# Fitting a minibinder to a charged, greasy ridge on cobyric acid synthase

## The problem posed by the site

The target is cobyric acid synthase from Pseudomonadota, possibly a single domain of it. The site mixes two kinds of chemistry. A helical stretch offers a nonpolar stripe of Ile214, Leu217, Ala218, Val221 and Leu225, flanked by charged residues: Arg210, Glu211, Asp213, Glu215, Arg216, Asp219 and Glu222. Beside it lie a loop running from Arg11 to Asn14, then His15, and a patch around Leu123, Tyr140 and Ile142. A binder has to cover the grease without stranding or repelling the charges.

Target sequence: MLNVVVPVLPRISNHTDFDPLRLHPQVNLQFIGPGQAIPPADLIILPGSKSVRSDLNYLHNNGWDTAIDRHLRYGGKLMGICGGLQMLGEQVHDPLGLEGAAGSSAGFGLLAMSTVLEAEKQLRNVRGRLTLEDAEVSGYEIHAGVTTGPALEQAAVQLDDGRCDGAQSADGQVLGTYLHGLFESPAACSALLRWAGLANVQSVDYHALRERDIERLADLVEKHLDGPLLRELCGLEAN

The binder is a 70-residue minibinder that uses two helices and its loops.

Starting design, the first baseline: SREKFLADARQAFVRMLREYQEIARGSDDGDEEIELLLRVGKRTIRLVLRPSDTDEEVAAQFLRAVEELR

The predicted pose of the binder on its target:
Amino acid sequence: MLNVVVPVLPRISNHTDFDPLRLHPQVNLQFIGPGQAIPPADLIILPGSKSVRSDLNYLHNNGWDTAIDRHLRYGGKLMGICGGLQMLGEQVHDPLGLEGAAGSSAGFGLLAMSTVLEAEKQLRNVRGRLTLEDAEVSGYEIHAGVTTGPALEQAAVQLDDGRCDGAQSADGQVLGTYLHGLFESPAACSALLRWAGLANVQSVDYHALRERDIERLADLVEKHLDGPLLRELCGLEAN
Amino acid sequence: SREKFLADARQAFVRMLREYQEIARGSDDGDEEIELLLRVGKRTIRLVLRPSDTDEEVAAQFLRAVEELR
Repeated sequence: MLNVVVPVLPRISNHTDFDPLRLHPQVNLQFIGPGQAIPPADLIILPGSKSVRSDLNYLHNNGWDTAIDRHLRYGGKLMGICGGLQMLGEQVHDPLGLEGAAGSSAGFGLLAMSTVLEAEKQLRNVRGRLTLEDAEVSGYEIHAGVTTGPALEQAAVQLDDGRCDGAQSADGQVLGTYLHGLFESPAACSALLRWAGLANVQSVDYHALRERDIERLADLVEKHLDGPLLRELCGLEAN
Repeated sequence: SREKFLADARQAFVRMLREYQEIARGSDDGDEEIELLLRVGKRTIRLVLRPSDTDEEVAAQFLRAVEELR
């Protein structure tokens, strides 16, 4: 079992990024909220955020600097997605005050890069390959800033359109990407879990599982409309 | 016909759930409401959902809306 920890950010976004990990039989996924002890993990994932600087302040004030430092010292892996990628850098700048008062905030300083927040958001489906194992990946990007710095020379993803995305640390323990939905790709998910230390990774076809669940629920909906089975759909059986 | 109603409702549910999942997947606005208008046969139903709803909760909301058509 691989222990994966995700901080519950006050302004967390893109909740479904973690659904493939929740369904993976070899992964123990934990969301850690305010006041909760931060357990030992094999992988910490910083999620997307609607308000990166505010959530970064939350992390600094809730023991995550110390927890992340300890985690990395013991060989743990750390990953950031979108806003979480931005938090891994040196600074996050919001000169236009898009998320509140204009200003800048210190990141975790784990990747030599900084981000300027940007107003425009464009969802785009993309395909590419993770640098890890050259694993096939697909997903979507939502641009919420411009990231620059030498860490980007060690890209995490090579996109099919010729762009590079994200960064990896020189020691290989820290990885970040703007790409959402990357765990939905079986090859990418397996490569990331192996990187995080999971032995004998079982490949999970998340899309097939999701389609099977849609059909299961459709059958239950049809059955209910043919009779009174609403309690069964809500986890209770009709009498 | 009862069989046609069941087939129309089932088809609408599958399309709705796929659309809901794609919208929720792409959402960066946290847990803000998702409004869907769906056709079931010749009738239209309205659902107000959230990215944090489970698929079971979504199915239950769909059922309540369809029961109001009958």

None of these binders has been made or tested: the structures and the rankings alike are computed, and every effect on binding is a prediction.

## Along the first helix

The first mutant carries Val14→Ile, Ala24→His and Arg25→Gln, all in helix 1. It underperforms the baseline in silico by a wide margin, so the baseline stays. In the baseline, binder Arg25 forms a salt bridge with target Glu184, and its backbone hydrogen-bonds to Tyr140. The mutant gives no reliable pose to compare. Neutral Gln cannot keep that salt bridge, which may contribute, but the three mutations are not separated.

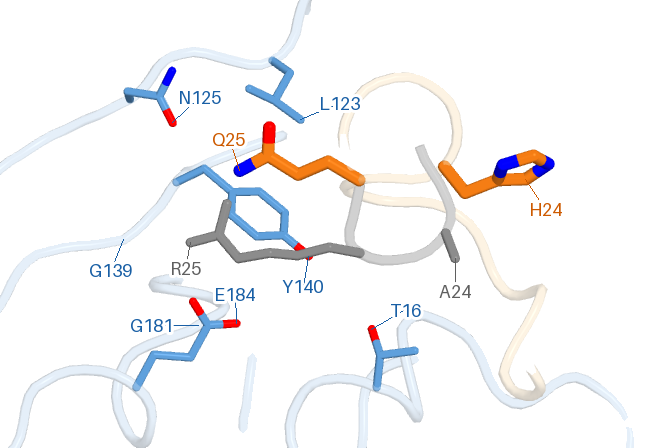
Close-up of Arg25→Gln and Ala24→His, with the old side chains in gray, the new ones in orange and target residues including Thr16, Tyr140 and Glu184 in blue. Dashes in these pictures mark polar contacts in a single prediction; the discussion ignores those that don't recur across predictions.

Next come Leu6→Ile and Gln21→Leu in helix 1 with Leu63→Ala in helix 2. This mutant is expected to be a weaker binder, and the baseline is kept. Ile6 still covers target Leu225 and Asp226 and adds Glu222, while Leu21 trades Arg210 for Ile214. Ala63 loses most of Leu63's packing on Val221, His224 and Leu225. That smaller side chain is a possible cause, though not an isolated one.

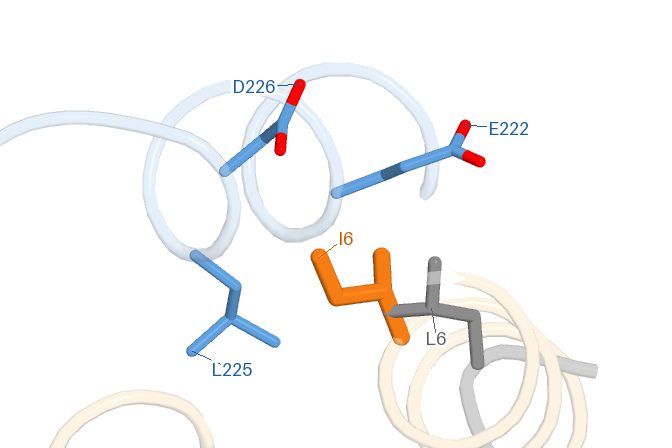
Close-up of Leu6→Ile beside target Glu222, Leu225 and Asp226.

Arg10→Trp and Leu17→Val follow, both in helix 1. The modelled interaction gets much weaker, and the baseline is unchanged. Arg10 had salt bridges with target Glu215, Asp219 and Glu222; Leu17 packed on Ile214. The mutant's pose is too uncertain to read, but Trp has no positive charge to offer those three acids, a likely part of the loss.

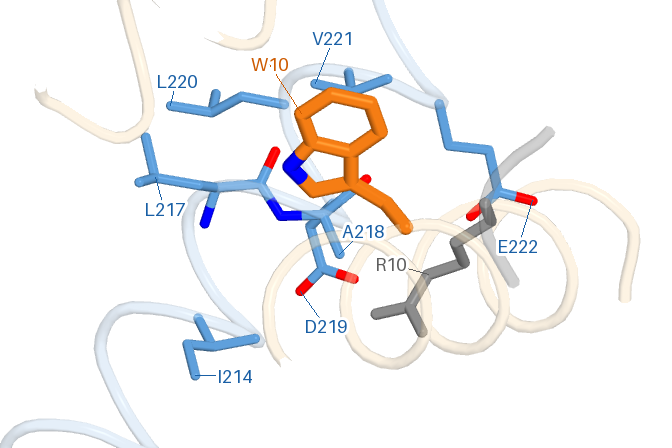
Close-up of Arg10→Trp, laid onto the baseline's pose, with target Ala218, Asp219 and Glu222 among the residues drawn.

## Where helix 1 ends and helix 2 begins

Gly26→Tyr, at the end of helix 1, is paired with Asp53→Gln in a loop. This mutant outperforms the baseline in silico and becomes the new baseline. Gly26 made only slight contact with the target, whereas Tyr26 packs on Leu123 and Tyr140. Residue 53 has no steady target contact before or after. The new aromatic surface is the likelier source of the gain, even though the salt bridge from binder Glu22 to target Arg210 disappears.

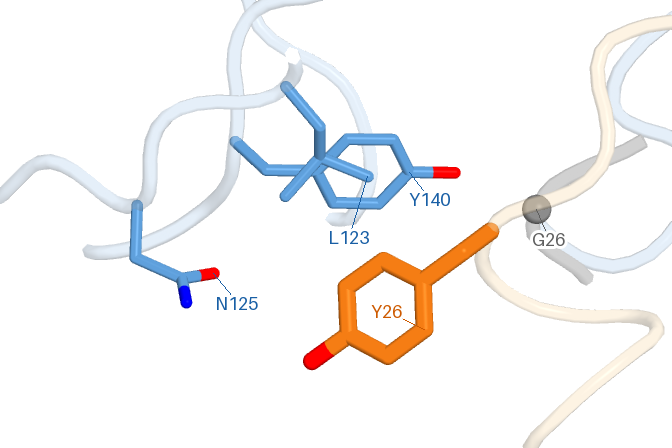
Close-up of Gly26→Tyr with target Leu123, Asn125 and Tyr140.

Pro51→Arg in a loop and Asp55→Arg in helix 2 are tried on that design. The mutant is predicted to bind less well, and the baseline holds. This is surprising at position 55: Asp55 sat near target Asp213, a like charge, while Arg55 forms salt bridges with Asp19 and Asp213 and packs on Leu217. Arg51 gains little near His15. Elsewhere, the hydrogen bond from Ser27's backbone to target Asn14 and Asp29's packing on Lys50 are lost, which may offset the new bridges.

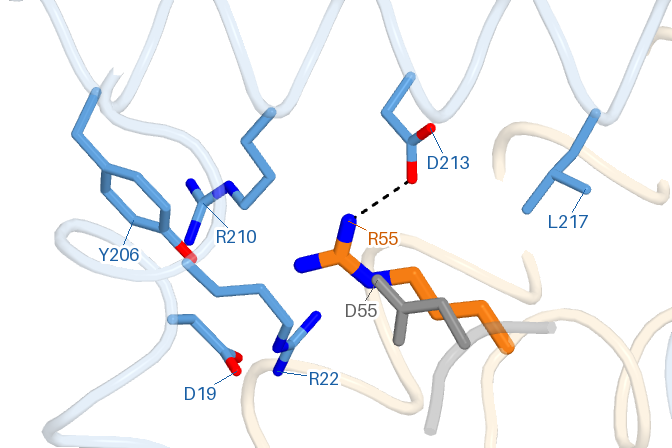
Close-up of Asp55→Arg with target Asp19, Asp213 and Leu217 among the residues drawn.

Asp55→Ser now joins Leu63→Ala, both in helix 2. The modelled interaction gets stronger, and this mutant is the new baseline. Ser55 touches target Arg22 and Leu217 only lightly, but it takes a negative charge away from Asp213, a plausible benefit. Ala63 again gives up packing on Val221, His224 and Leu225, so the smaller residue is at least tolerated in this combination. Binder Gln21 also gains a hydrogen bond to Arg210, and Ala60 packs on Leu236.

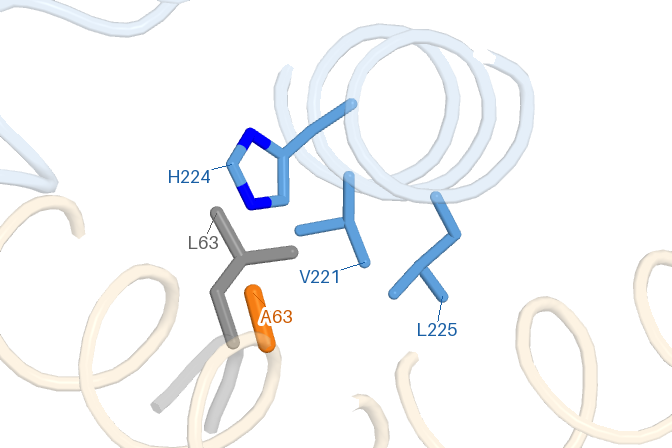
Close-up of Leu63→Ala with target Val221, His224 and Leu225.

## The core of helix 1 and its neighboring loop

Arg10→Gln in helix 1 is combined with Pro51→Glu in the loop. The mutant falls far below the baseline in the predictions and is set aside. Arg10 bridges target Glu215, Asp219 and Glu222, and its side chain hydrogen-bonds to the backbone of Glu215. No dependable pose shows what replaces this. As with Trp10, the lost positive charge is a reasonable explanation, although Glu51 could also contribute.

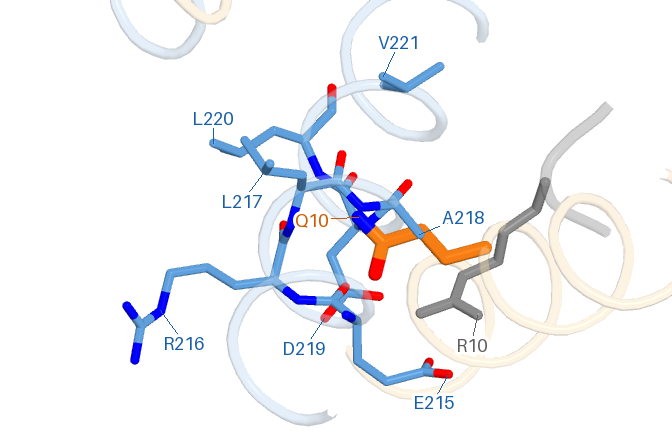
Close-up of Arg10→Gln, laid onto the baseline's pose, with target Glu215, Ala218 and Asp219 among the residues drawn.

Leu17→Tyr and Tyr26→Met, both in helix 1, make a much weaker predicted binder; the baseline remains. Tyr17 keeps the packing on target Ile214 and adds Leu217, so its contacts look adequate. Met26, however, loses Tyr26's steady packing on Leu123 and Tyr140. Losing the aromatic ring there may matter most, but the pair leaves this open.

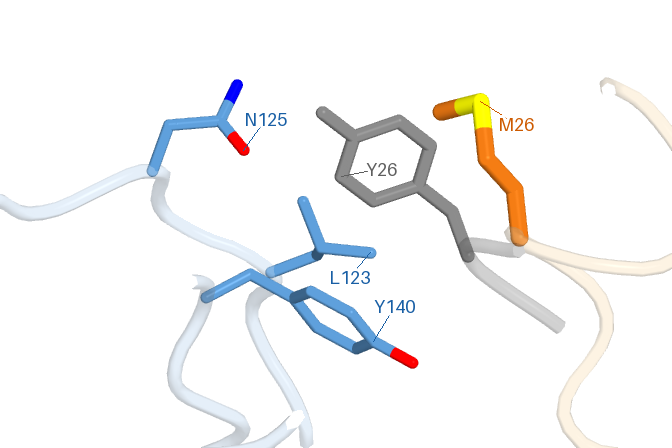
Close-up of Tyr26→Met with target Leu123, Asn125 and Tyr140.

Phe13→Ala in helix 1 and Asp28→Gly in the adjoining loop come together. In silico, this mutant underperforms badly, and the baseline is retained. Phe13 packs on target Leu217, Ala218 and Val221, and Asp28 forms a salt bridge with Lys121. The new pose is not trustworthy, but one mutation removes a large nonpolar side chain and the other a charge, and either loss could hurt.

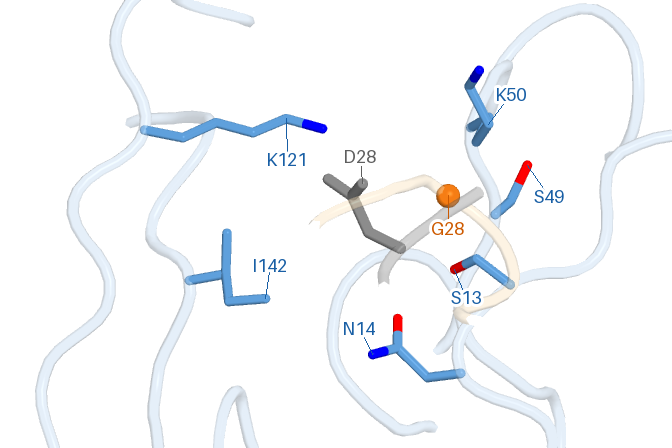
Close-up of Asp28→Gly, laid onto the baseline's pose, with target Asn14, Lys50 and Lys121 among the residues drawn.

Phe13→Tyr and Gln21→Ile in helix 1 are joined by Glu56→Ile in helix 2. The result is expected to be a far weaker binder, and the baseline does not move. Tyr13 covers the same target residues as Phe13, Ile21 packs on Arg210 and Ile214, and Ile56 moves from Leu217 to Leu236. These contacts do not explain so large a drop. Tyr13's added hydroxyl in a nonpolar setting is one possible cost.

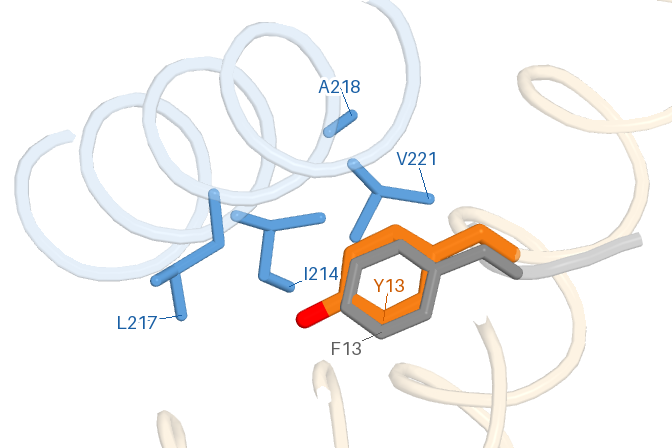
Close-up of Phe13→Tyr with target Ile214, Leu217, Ala218 and Val221.

Arg25→Leu in helix 1 and Ala59→Gln in helix 2 are tested next. The modelled interaction weakens greatly, leaving the baseline in place. Arg25 again supplies the salt bridge to target Glu184, and Ala59 only grazes Val221 and Leu236. Without a firm pose, the safest inference is that uncharged Leu25, like Gln25 before it, cannot pair with Glu184.

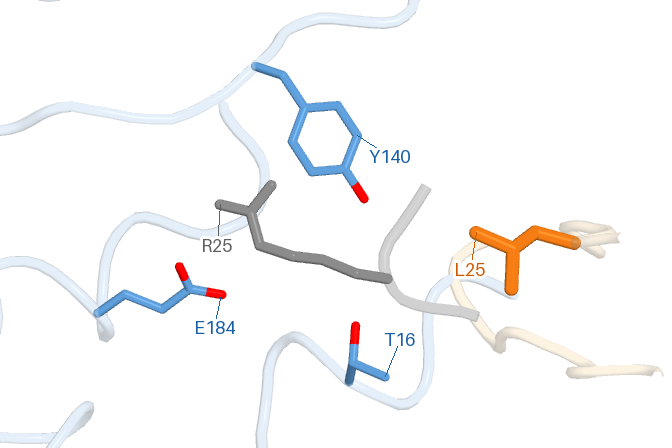
Close-up of Arg25→Leu, laid onto the baseline's pose, with target Thr16, Tyr140 and Glu184.

## Around Arg210, His15 and Arg11

Gln21→Leu in helix 1, Pro51→Ala in a loop and Arg70→Met at the C-terminus form the next mutant. It outperforms the baseline in silico and replaces it. Leu21 gives up a hydrogen bond to target Arg210 but packs on both Arg210 and Ile214. Ala51's backbone hydrogen-bonds to His15, which Pro, lacking a backbone NH, is less equipped to do. Met70 swaps a hydrogen bond to Leu225's backbone for packing on Leu225. The gain belongs to the trio.

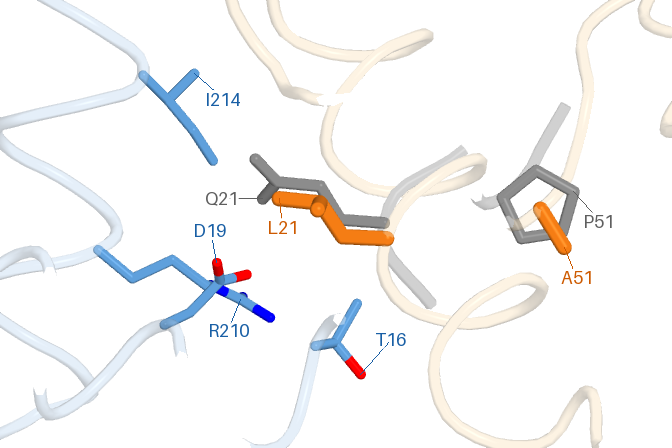
Close-up of Gln21→Leu and Pro51→Ala with target Thr16, Asp19, Arg210 and Ile214.

Asp31→Gln in a loop is paired with Glu56→Asp in helix 2. The mutant is a stronger predicted binder and becomes the baseline. Gln31 exchanges a salt bridge with target Arg11 for a hydrogen bond and packing on the same residue. Asp56 keeps the salt bridge with Arg216, and nearby Ala59 now packs on Leu217. Preserved charge pairing at 56 fits the result, but neither mutation can be credited alone.

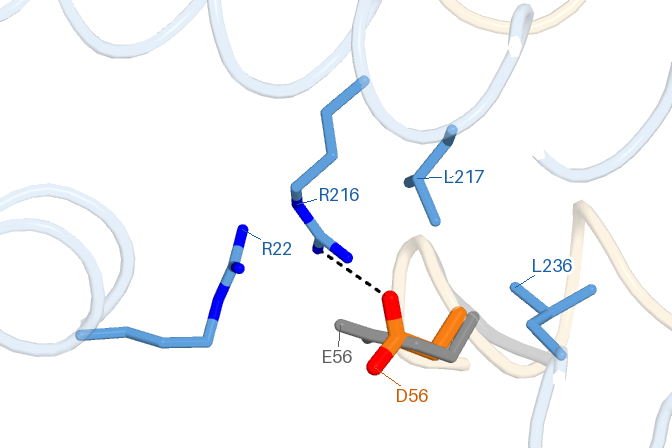
Close-up of Glu56→Asp with target Arg22, Arg216, Leu217 and Leu236.

Arg18→Tyr in helix 1 and Arg64→Phe in helix 2 bring a large predicted loss, and the baseline stands. Arg18 forms a salt bridge with target Glu211, while Arg64 has no steady target contact. The mutant's pose is unclear, but Tyr18 cannot supply the positive charge that Glu211 was paired with, a probable contributor.

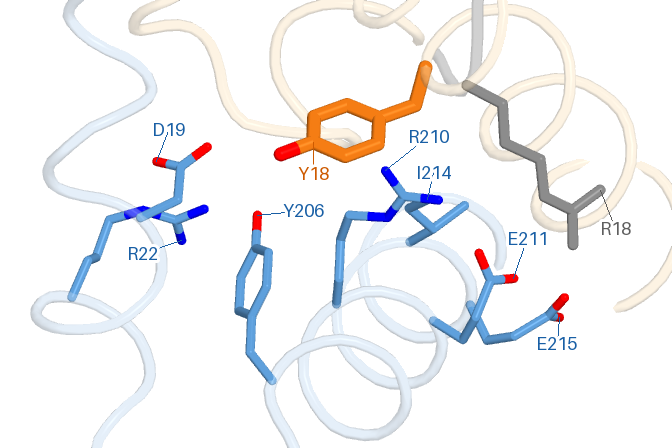
Close-up of Arg18→Tyr, laid onto the baseline's pose, with target Arg210, Glu211 and Glu215 among the residues drawn.

## The nonpolar stripe and the His15 edge

Phe13→Tyr returns, this time with Tyr26→Val, both in helix 1. This mutant is predicted to be much weaker, and the baseline is kept. Tyr13 and Val26 touch the same target residues as their predecessors, so the contact pattern says little; only Asp28's packing on Ile142 is lost. An extra hydroxyl at 13 and a missing aromatic ring at 26 are both possible reasons.

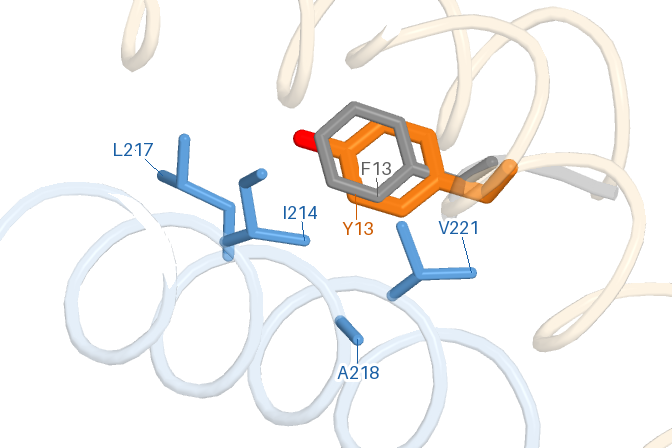
Close-up of Phe13→Tyr, in the pairing with Tyr26→Val, with target Ile214, Leu217, Ala218 and Val221.

Leu17→Met, Leu21→Ile and Ala24→Ile all fall in helix 1. Together they underperform the baseline by a large margin in silico, and it remains. Leu17 packs on target Ile214, Leu21 on Arg210, and Ala24 lightly meets His15 and Thr16. All three replacements are nonpolar, so polarity is not the issue; with no settled pose, altered side-chain size or shape is only a tentative explanation.

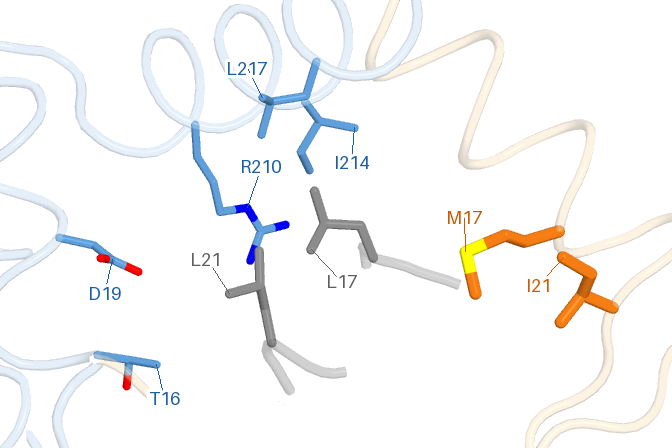
Close-up of Leu21→Ile and Leu17→Met, laid onto the baseline's pose, with target Arg210, Ile214 and Leu217 among the residues drawn.

Tyr20→Trp in helix 1 and Ala51→Ser in the loop both face His15. The mutant is expected to be a weaker binder, so the baseline is not replaced. Trp20 loses Tyr20's packing on target His15, and Ser51 loses the backbone hydrogen bond to it. Gln53's backbone hydrogen bond to His15 goes too. Ser52 packs on His15 instead, apparently without making up the difference.

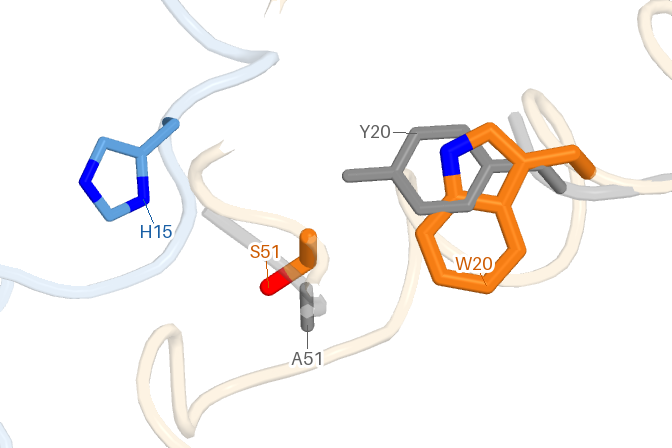
Close-up of Ala51→Ser and Tyr20→Trp with target His15.

## The design that comes out on top

The overall best is the mutant that introduced Gln31 and Asp56, built on the earlier gains. It is predicted to be a far stronger binder than the starting design, with a confidently modelled interface.

Final design: SREKFLADARQAFVRMLREYLEIARYSDDGQEEIELLLRVGKRTIRLVLRASQTSDEVAAQFARAVEELM

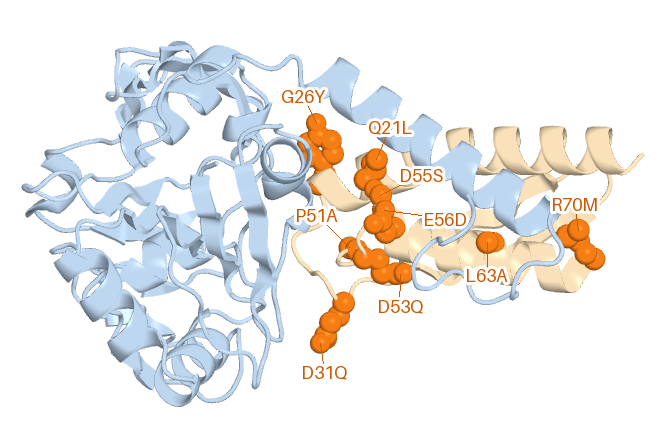
The whole final complex, with the target in pale blue, the binder in pale orange and the side chains that differ from the start as orange spheres.

## What this target wants from a binder

The predictions favor a nonpolar face on helix 1 bordered by well-placed positive charges. Phe13 suits the stripe at Leu217, Ala218 and Val221; mutants with Ala or Tyr there do much worse. Leu17 suits Ile214, and Val, Tyr and Met all appear in large losses. Leu21 works in the final context, whereas Ile21 appears only in mutants that fall far behind.

Arg10, Arg18 and Arg25 are best kept to answer the target's acids: every replacement tried at these positions accompanies a large predicted loss. Near Asp213, neutral Ser55 is favored over the original Asp, and Arg55 brings no overall gain despite its salt bridges. At position 56, an acid that can pair with Arg216 looks preferable to Ile.

At the other edge, an aromatic Tyr26 suits Leu123 and Tyr140, while Tyr20 and Ala51 suit His15. Arg, Glu and Ser at 51 all occur in losing mutants. Ala24 is best left small, since His and Ile both accompany large losses, and Asp28 is worth keeping for its pairing with a target lysine. Gln31 and Met70 are compatible with the best design, and Ala63 is tolerated there.

Most of these mutations were tested in company, so these are preferences to test one at a time, not settled rules. Above all, the predictions advise against giving up a charge that has a partner, or adding polarity to the greasy stripe, even when the contacts appear unchanged.